# Editing a nanobody against a RidA family protein

The target is a RidA family protein from Alphaproteobacteria: MPDDERVKALFTEWGFSDAVVTGDTVYLSGVVAALRPGETDLKLAYTRAMDRLGIILGRAGVTWDDVVEMTTYHTDIPGQMPTFKEVKHLYVKAPFPAWTAIGITRLVPDNGITEIKLVAKLPKKKDGSGTP

The starting nanobody, numbered sequentially rather than by an antibody scheme, is: EVQLVESGGGLVQAGGFLRLSCELRGSTLSYYPVAWFRQAPGKEREFVAGMDYLTYYAEFVKGRFTISRDNAKSTVYLQMSSLKPEDTAIYFCARIFPQTDVEDEGAAEYWGRGTQVTVSS

Predicted structure:
């Protein structure tokens, strides 16, 4: 089970980590998808956020296939959900994690459209012997 | 109080070099995303270079500038080479709210006051 300071990037002033590994469970802090100035294509914002989540998952020794729960917070579900689902499908495959999506007023960054929070489980380590 | 303090700007001839520094005071730089932006007179502020887990560069500076950080000194650097007159601007450093897009100035928590870079022909 990896316990690597790079996985536990500490944001001391705000008081949180990018991920916390405890037992076989990895709790990721939310990542915010946001539009850049002048950008209107939601797919670009979502792709950047999902790629960042992939980096954090990888640092924790897991992949998208190890994600068991996804929670998403959207500033405009009707306007955003079709595109979010399209992009999510590129990263999240069957068997699917539990997913909750909620509408919210705003995110910490003013230009945030969706925040994505994941929980993953470390794969059971094959000890090289195949012993159960 | 948290402050970002830029230094290292100045006047340099085209083709020259400068190293900008940005010291974070009153907090730690740690793993926070950091970025350099610039603003030329009469123009919008624009992203130059940033870093989180990776490094990012605007197309117009790719290959000429290098961003780095020294967490022990809570300092971010921008090494600038092959400077051109069009690089003339006020350069700002920013610490970006974590878990967001490092190129997004709308996510900046703290801004420095900027340091002037002037590149003459």
């Amino acid at each position: 089970m990896p316990d690597d300071e790079r996985v536990k990037a500490l944001f001391t002033e705000w008081g949180f980590s990018d991920a916390v590994v405890t037992g076989d469970t990895v709790y990721l802090s939310g990542v915010v998808a946001a539009l850049r100035p002048g950008e209107t294509d939601l797919k670009l914002a979502y792709t950047r956020a999902m790629d960042r989540l992939g980096i954090i998952l990888g640092r924790a020794g897991v992949t998208w296939d190890d994600v068991v729960e996804m929670t998403t917070y959207h500033t405009d579900i009707p306007g955003q959900m079709p595109t979010f689902k399209e992009v999510k499908h590129l990263y999240v495959k069957a068997p699917f994690p539990a997913w909750t999506a909620i509408g919210i007023t705003r995110l910490v960054p003013d230009n945030g459209i969706t925040e994505i929070k994941l929980v993953a489980k470390l794969p059971k380590k094959k000890d090289g012997s195949g012993t159960p | 109080e948290v402050q970002l303090v830029e230094s290292g700007g100045g006047l340099v001839q085209a083709g020259g070099f400068l190293r900008l520094s940005c010291e974070l005071r009153g907090s730690t730089l740690s793993y926070y995303p950091v970025a350099w932006f610039r603003q030329a007179p009469g123009k919008e502020r624009e992203f130059v270079a940033g870093m989180d887990y990776l490094t990012y560069y605007a197309e117009f500076v790719k290959g000429r500038f290098t961003i780095s950080r020294d967490n022990a000194k809570s300092t971010v650097y921008l090494q600038m080479s092959s400077l051109k007159p069009e690089d003339t601007a006020i350069y700002f450093c920013a610490r970006i709210f974590p878990q967001t897009d490092v190129e997004d100035e709308g996510a900046a928590e703290y801004w420095g006051r900027g340091t002037q870079v002037t590149v003459s022909s």

All structures and binding changes here are computed predictions, not measurements.

## Candidate 1

Changing the binder's Asp52 to Asn, in CDR2, seems to hurt predicted binding badly. Asp52 forms a salt bridge with target Arg52, a helix residue that happens to share its number. Asparagine is nearly the same size but neutral, and with it the model cannot place the binder reliably. The negative charge is therefore likely to be what matters.

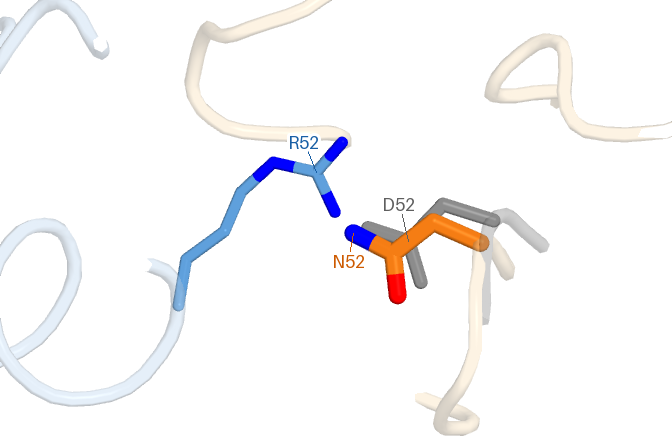
Binder Asp52 to Asn beside target Arg52, with the old side chain gray, the new one orange and the target residue blue. The close-ups each come from a single predicted structure, whose polar contacts are dashed; the text follows the consensus of the predictions, so the two can differ.

## Candidate 2

Introduced into the starting design, Tyr53 to Met and Asp104 to Phe produce a large loss in predicted binding. Tyr53, in CDR2, hydrogen-bonds to target Asp18 and rests against the target's helical Ile55, Ile56 and Arg59. Asp104, in CDR3, hydrogen-bonds to target Asn111. Both replacements remove a hydrogen-bonding group, but no dependable structure emerges to show which loss counts.

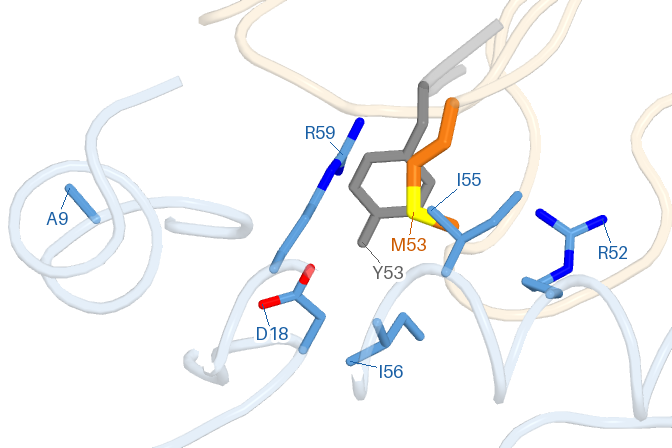
Binder Tyr53 to Met among target Asp18, Ile55, Ile56 and Arg59.

## Candidate 3

The binder is changed by Ser27 to Ile and Asp104 to Glu. What follows is weaker predicted binding. Ser27, in CDR1, only grazes target Glu13. Glutamate keeps the charge at binder position 104, although its extra length may spoil the hydrogen bond to target Asn111. The modelled complex is too uncertain to confirm this.

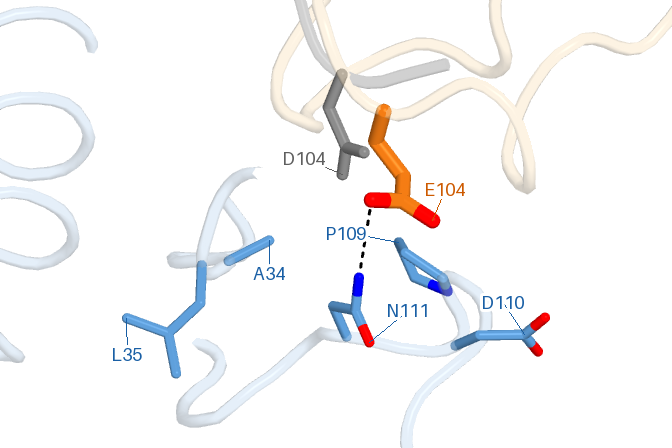
Binder Asp104 to Glu near target Ala34, Leu35 and Asn111.

## Candidate 4

Modelling suggests that, with Ser30 to Phe and Pro98 to Val, the binder loses much of its affinity. Ser30 hydrogen-bonds to the backbone of target Leu10, while Pro98 sits against target Phe11 and Phe16. Phenylalanine lacks the hydroxyl, and valine lacks the ring that may hold CDR3 in shape. Either could explain why no convincing bound arrangement appears.

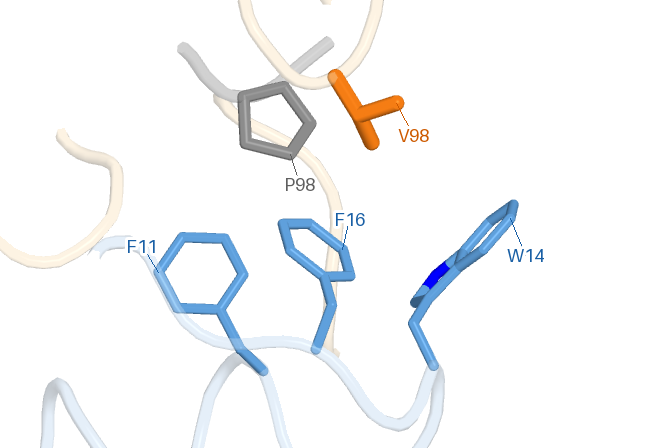
Binder Pro98 to Val beside target Phe11, Trp14 and Phe16.

## Candidate 5

Gln99 to Met, in CDR3, seems to help predicted binding. Glutamine contacts target Asp18 and Val31 and hydrogen-bonds to the backbone of target Ser29. Methionine gives up that bond but touches all three residues, and adds target Phe11, Phe16, Gly30 and Ile56. Its main chain keeps a hydrogen bond to the backbone of target Val32.

The pocket is largely nonpolar, so a flexible hydrophobic chain probably suits it better than an amide. Elsewhere, binder Glu109 no longer lies close to the like charge of target Glu13. Met99 is carried forward.

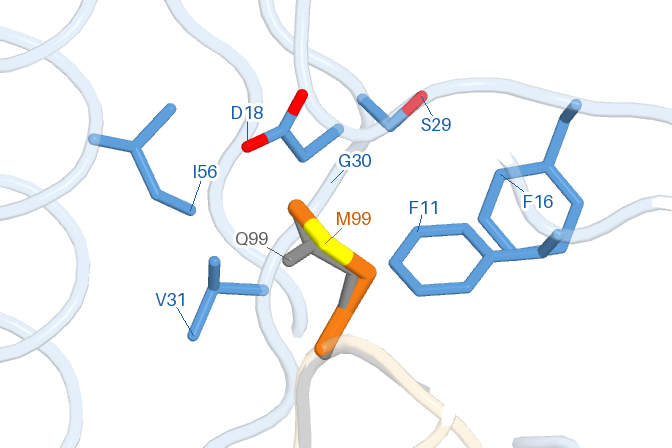
Binder Gln99 to Met among target Phe11, Phe16, Ser29, Val31 and Ile56.

## Candidate 6

Introduced into the best design so far, Ala107 to Phe produces a steep loss in predicted binding. This CDR3 alanine makes only glancing contact with target Pro109. A large ring might be hard to accommodate, but the variant has no trustworthy bound structure, and the contacts leave the cause open.

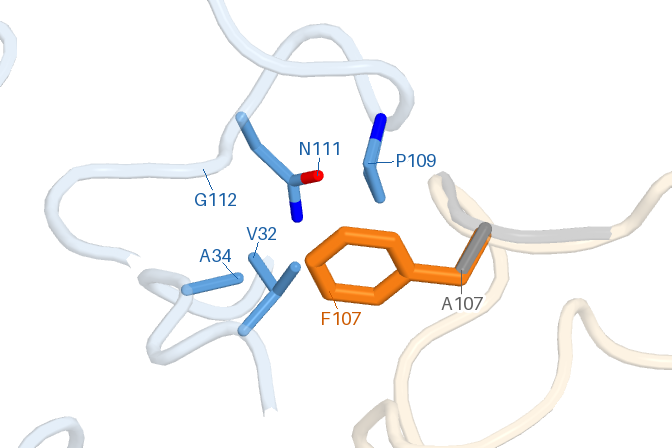
Binder Ala107 to Phe, overlaid on the earlier pose, near target Val32, Ala34, Pro109 and Asn111.

## Candidate 7

The binder is changed by Glu103 to Gln together with Ala107 to Phe. What follows is enhanced predicted binding. Gln103 still lies against target Arg36, with a hydrogen bond replacing the salt bridge. Phe107 covers target Val32, Ala34, Pro109 and Asn111, a mostly nonpolar patch that alanine hardly reaches.

The ring can therefore fit, and only Gln103 separates this candidate from the previous one. Perhaps releasing the salt bridge lets CDR3 settle differently, though Gln103 is never tested alone. Both edits are kept.

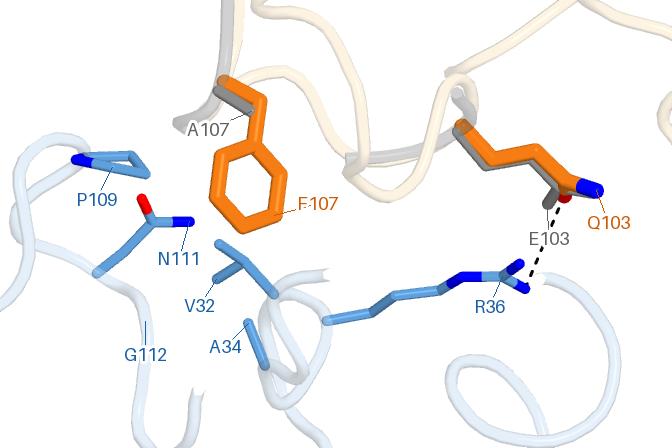
Binder Ala107 to Phe and Glu103 to Gln with target Val32, Ala34, Arg36, Pro109 and Asn111.

## Candidate 8

Modelling suggests that, with Thr28 to Lys, Tyr31 to Asn, Asp52 to Glu and Gly106 to Ser, the binder gains affinity. In CDR1, Lys28 gives up threonine's contact with target Thr12. Asn31 trades packing against target Leu10 for a second hydrogen bond to that residue's backbone. The longer Glu52 keeps the salt bridge with target Arg52 and also lies against it, while Ser106 brushes target Pro37 as well as Asn111. No single edit can take the credit, and all four are carried forward.

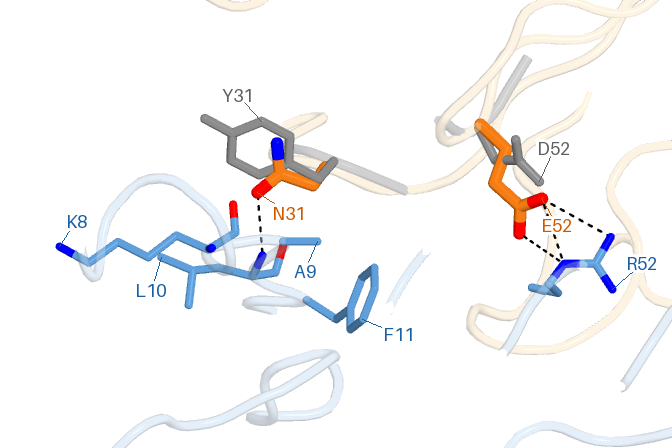
Binder Tyr31 to Asn and Asp52 to Glu with target Ala9, Leu10 and Arg52.

## Candidate 9

Pairing Arg95 to Asp with Asp101 to Leu seems to hurt predicted binding severely. Both CDR3 residues form salt bridges, Arg95 with target Glu13 and Asp101 with target Arg36, Arg48 and Arg52. The variant cannot be placed with confidence, plausibly because one edit sets acid against acid and the other deprives an arginine cluster of its partner.

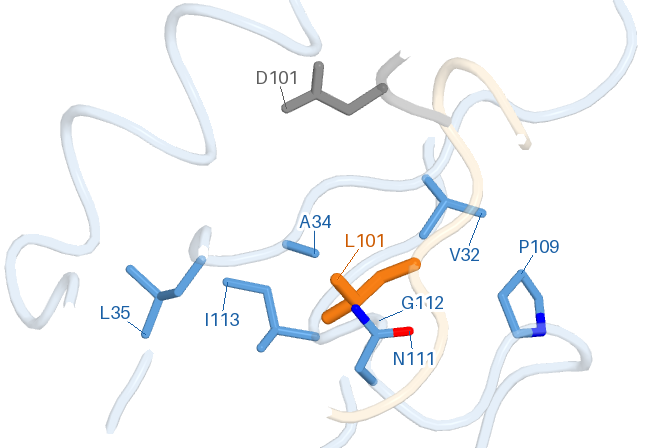
Binder Asp101 to Leu, overlaid on the earlier pose, near target Val32, Ala34, Leu35 and Pro109.

## Candidate 10

Introduced into the best design so far, Tyr53 to Arg and Asp101 to Asn produce a large drop in computed binding. Arginine replaces the ring lying on the target helix and would bring positive charge near target Arg59. Asparagine removes the charge that pairs with the target's arginine cluster. Either could be responsible, since the new contacts cannot be modelled reliably.

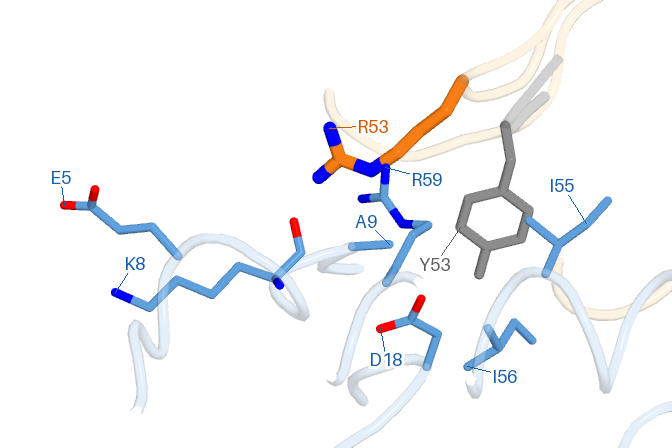
Binder Tyr53 to Arg, overlaid on the earlier pose, near target Asp18, Ile55, Ile56 and Arg59.

## Candidate 11

The binder is changed by Ser30 to Arg, Asn31 to Tyr, Met99 to Arg and Glu109 to Asp. Predicted binding is greatly impaired, and the bound arrangement becomes uncertain. Putting a charge in the largely nonpolar pocket around Met99 is one plausible cause. However, the CDR1 edits also endanger hydrogen bonds to target Leu10, and the shorter Asp109 may miss glutamate's bond to target Trp14.

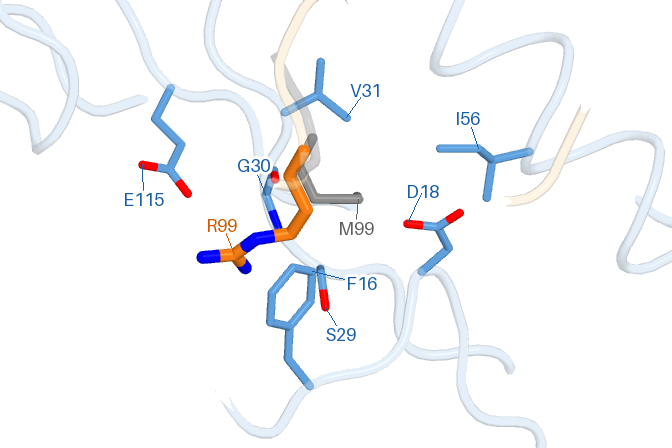
Binder Met99 to Arg among target Phe16, Asp18, Val31, Ile56 and Glu115.

## Candidate 12

Modelling suggests that, with Ser30 to Arg, Tyr53 to Met, Pro98 to His and Tyr110 to His, the binder loses a great deal of affinity. The edits alter residues that engage the target's Leu10 backbone, its helix, its Phe11 and Phe16 rings, and its Glu13, respectively. With all three CDRs changed and no credible complex to inspect, the blame cannot be divided.

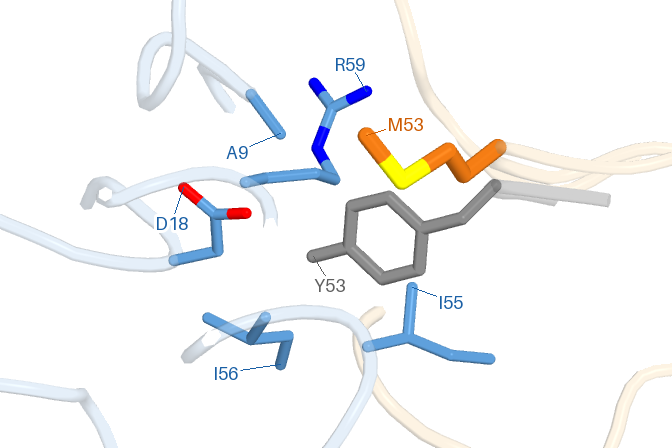
Binder Tyr53 to Met, overlaid on the earlier pose, beside target Asp18, Ile55, Ile56 and Arg59.

## Candidate 13

Reverting Glu52 to Asp and Ser106 to Gly seems to hurt predicted binding. Aspartate retains the salt bridge with target Arg52 but loses the packing, and glycine loses the light touch on target Pro37. A new hydrogen bond from binder Ser30 to target Thr12 apparently does not compensate. At least one of the two reverted residues thus seems useful, and the contacts point more toward Glu52.

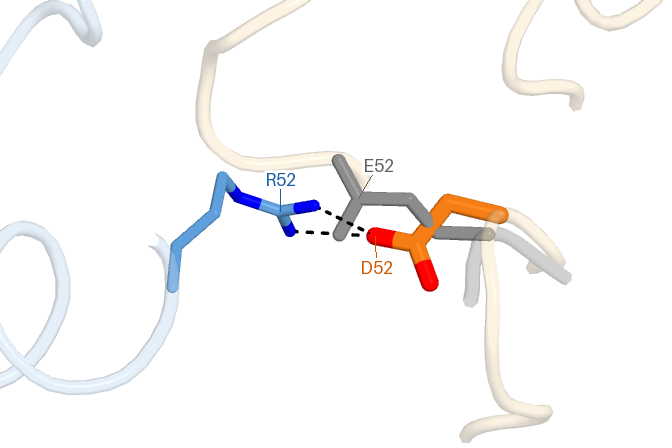
Binder Glu52 to Asp beside target Arg52.

## Candidate 14

Introduced into the best design so far, Ser27 to His and Asp104 to Asn produce a gain in predicted binding. Histidine rests against target Glu13, which serine scarcely reaches. Asp104 by now lies against target Arg36; asparagine keeps that contact and adds a hydrogen bond to the backbone of target Leu35, perhaps because an amide can donate where a carboxylate cannot. Binder Ser30 also gains contact with target Thr12. The contributions are not separated, and both edits are kept.

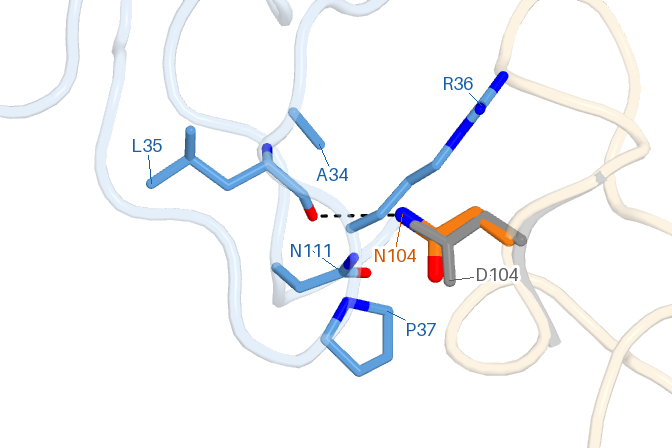
Binder Asp104 to Asn near target Leu35, Arg36 and Asn111.

## Candidate 15

The binder is changed by Glu52 to Gln and Ser106 to Thr. What follows is a sharp fall in predicted binding. Neutral Gln52 loses the salt bridge and nearly all contact with target Arg52. Thr106 actually gains contacts, lying against target Pro37 and Asn111 and hydrogen-bonding to the latter. Elsewhere, binder Pro98 reaches target Trp14, while binder Ser30 leaves target Thr12. Given candidate 1, the missing charge is the likeliest cause, and extra contacts do not appear to replace it.

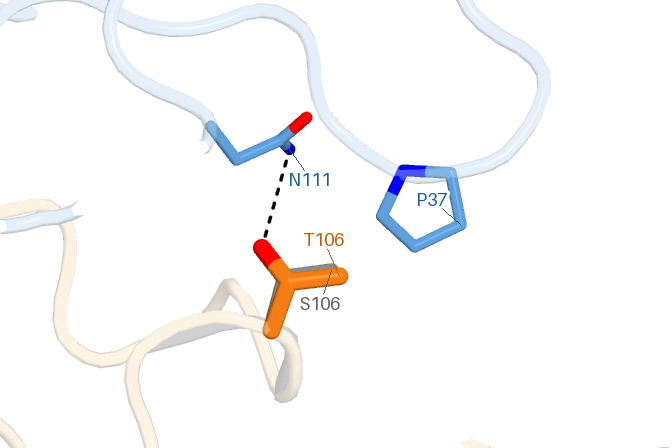
Binder Ser106 to Thr beside target Pro37 and Asn111.

## Candidate 16

Modelling suggests that, with Ser30 to Met, Arg95 to Phe, Phe97 to Tyr and Thr100 to Ile, the binder's affinity falls heavily. Tyr97 preserves the contacts with target Trp14, Val108 and Pro109, and Ile100 keeps threonine's contacts while adding target Pro109. The damage probably lies elsewhere. Phe95 forfeits the salt bridge with target Glu13, and binder His27 loses its contact there too. Binder Met30 and Asn31 are both left without hydrogen bonds to target Leu10.

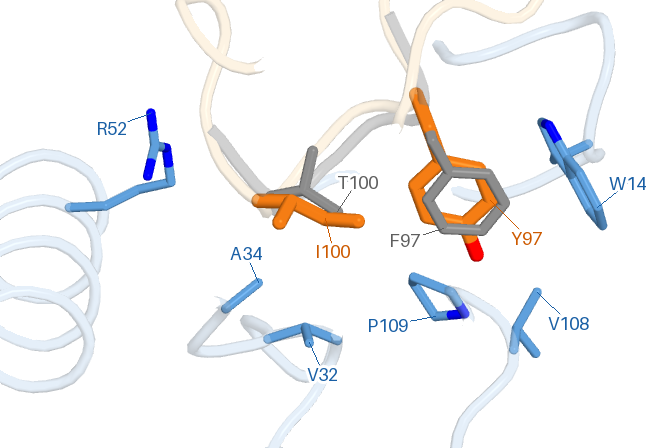
Binder Thr100 to Ile and Phe97 to Tyr with target Trp14, Val32, Arg52, Val108 and Pro109.

## What this target wants from a binder

The best design overall is candidate 14, with a confidently modelled interface and far better predicted binding than the start. It carries Ser27 to His, Thr28 to Lys, Tyr31 to Asn, Asp52 to Glu, Gln99 to Met, Glu103 to Gln, Asp104 to Asn, Gly106 to Ser and Ala107 to Phe.

Its sequence is: EVQLVESGGGLVQAGGFLRLSCELRGHKLSNYPVAWFRQAPGKEREFVAGMEYLTYYAEFVKGRFTISRDNAKSTVYLQMSSLKPEDTAIYFCARIFPMTDVQNESFAEYWGRGTQVTVSS

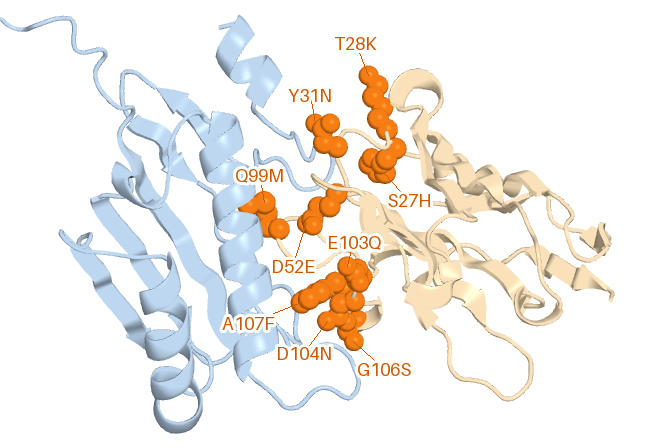
The final complex, with the target pale blue, the binder pale orange and side chains that differ from the start as orange spheres.

The predictions most clearly favor an acid at binder position 52, probably glutamate, facing target Arg52, and a flexible hydrophobic methionine at binder position 99, in the pocket lined by target Phe11, Phe16, Val31 and Ile56. Combined edits also support keeping binder Asp101 against the target's arginine cluster and binder Arg95 against target Glu13.

Around these, the favored binder has rings for packing: Tyr53 on the target helix, Tyr32, Phe97 and Pro98 on the target's aromatic loop, and Phe107 beside target Pro109, provided binder Gln103 accompanies it. Its small polar Ser30, Asn31 and Asn104 hydrogen-bond to the backbone of target loops.

The predictions argue against neutralizing binder position 52. More tentatively, because the edits come in groups, they disfavor removing the binder's charges at 95 and 101, placing a charge at 99, putting bulk at 30, or replacing Tyr53 or Pro98.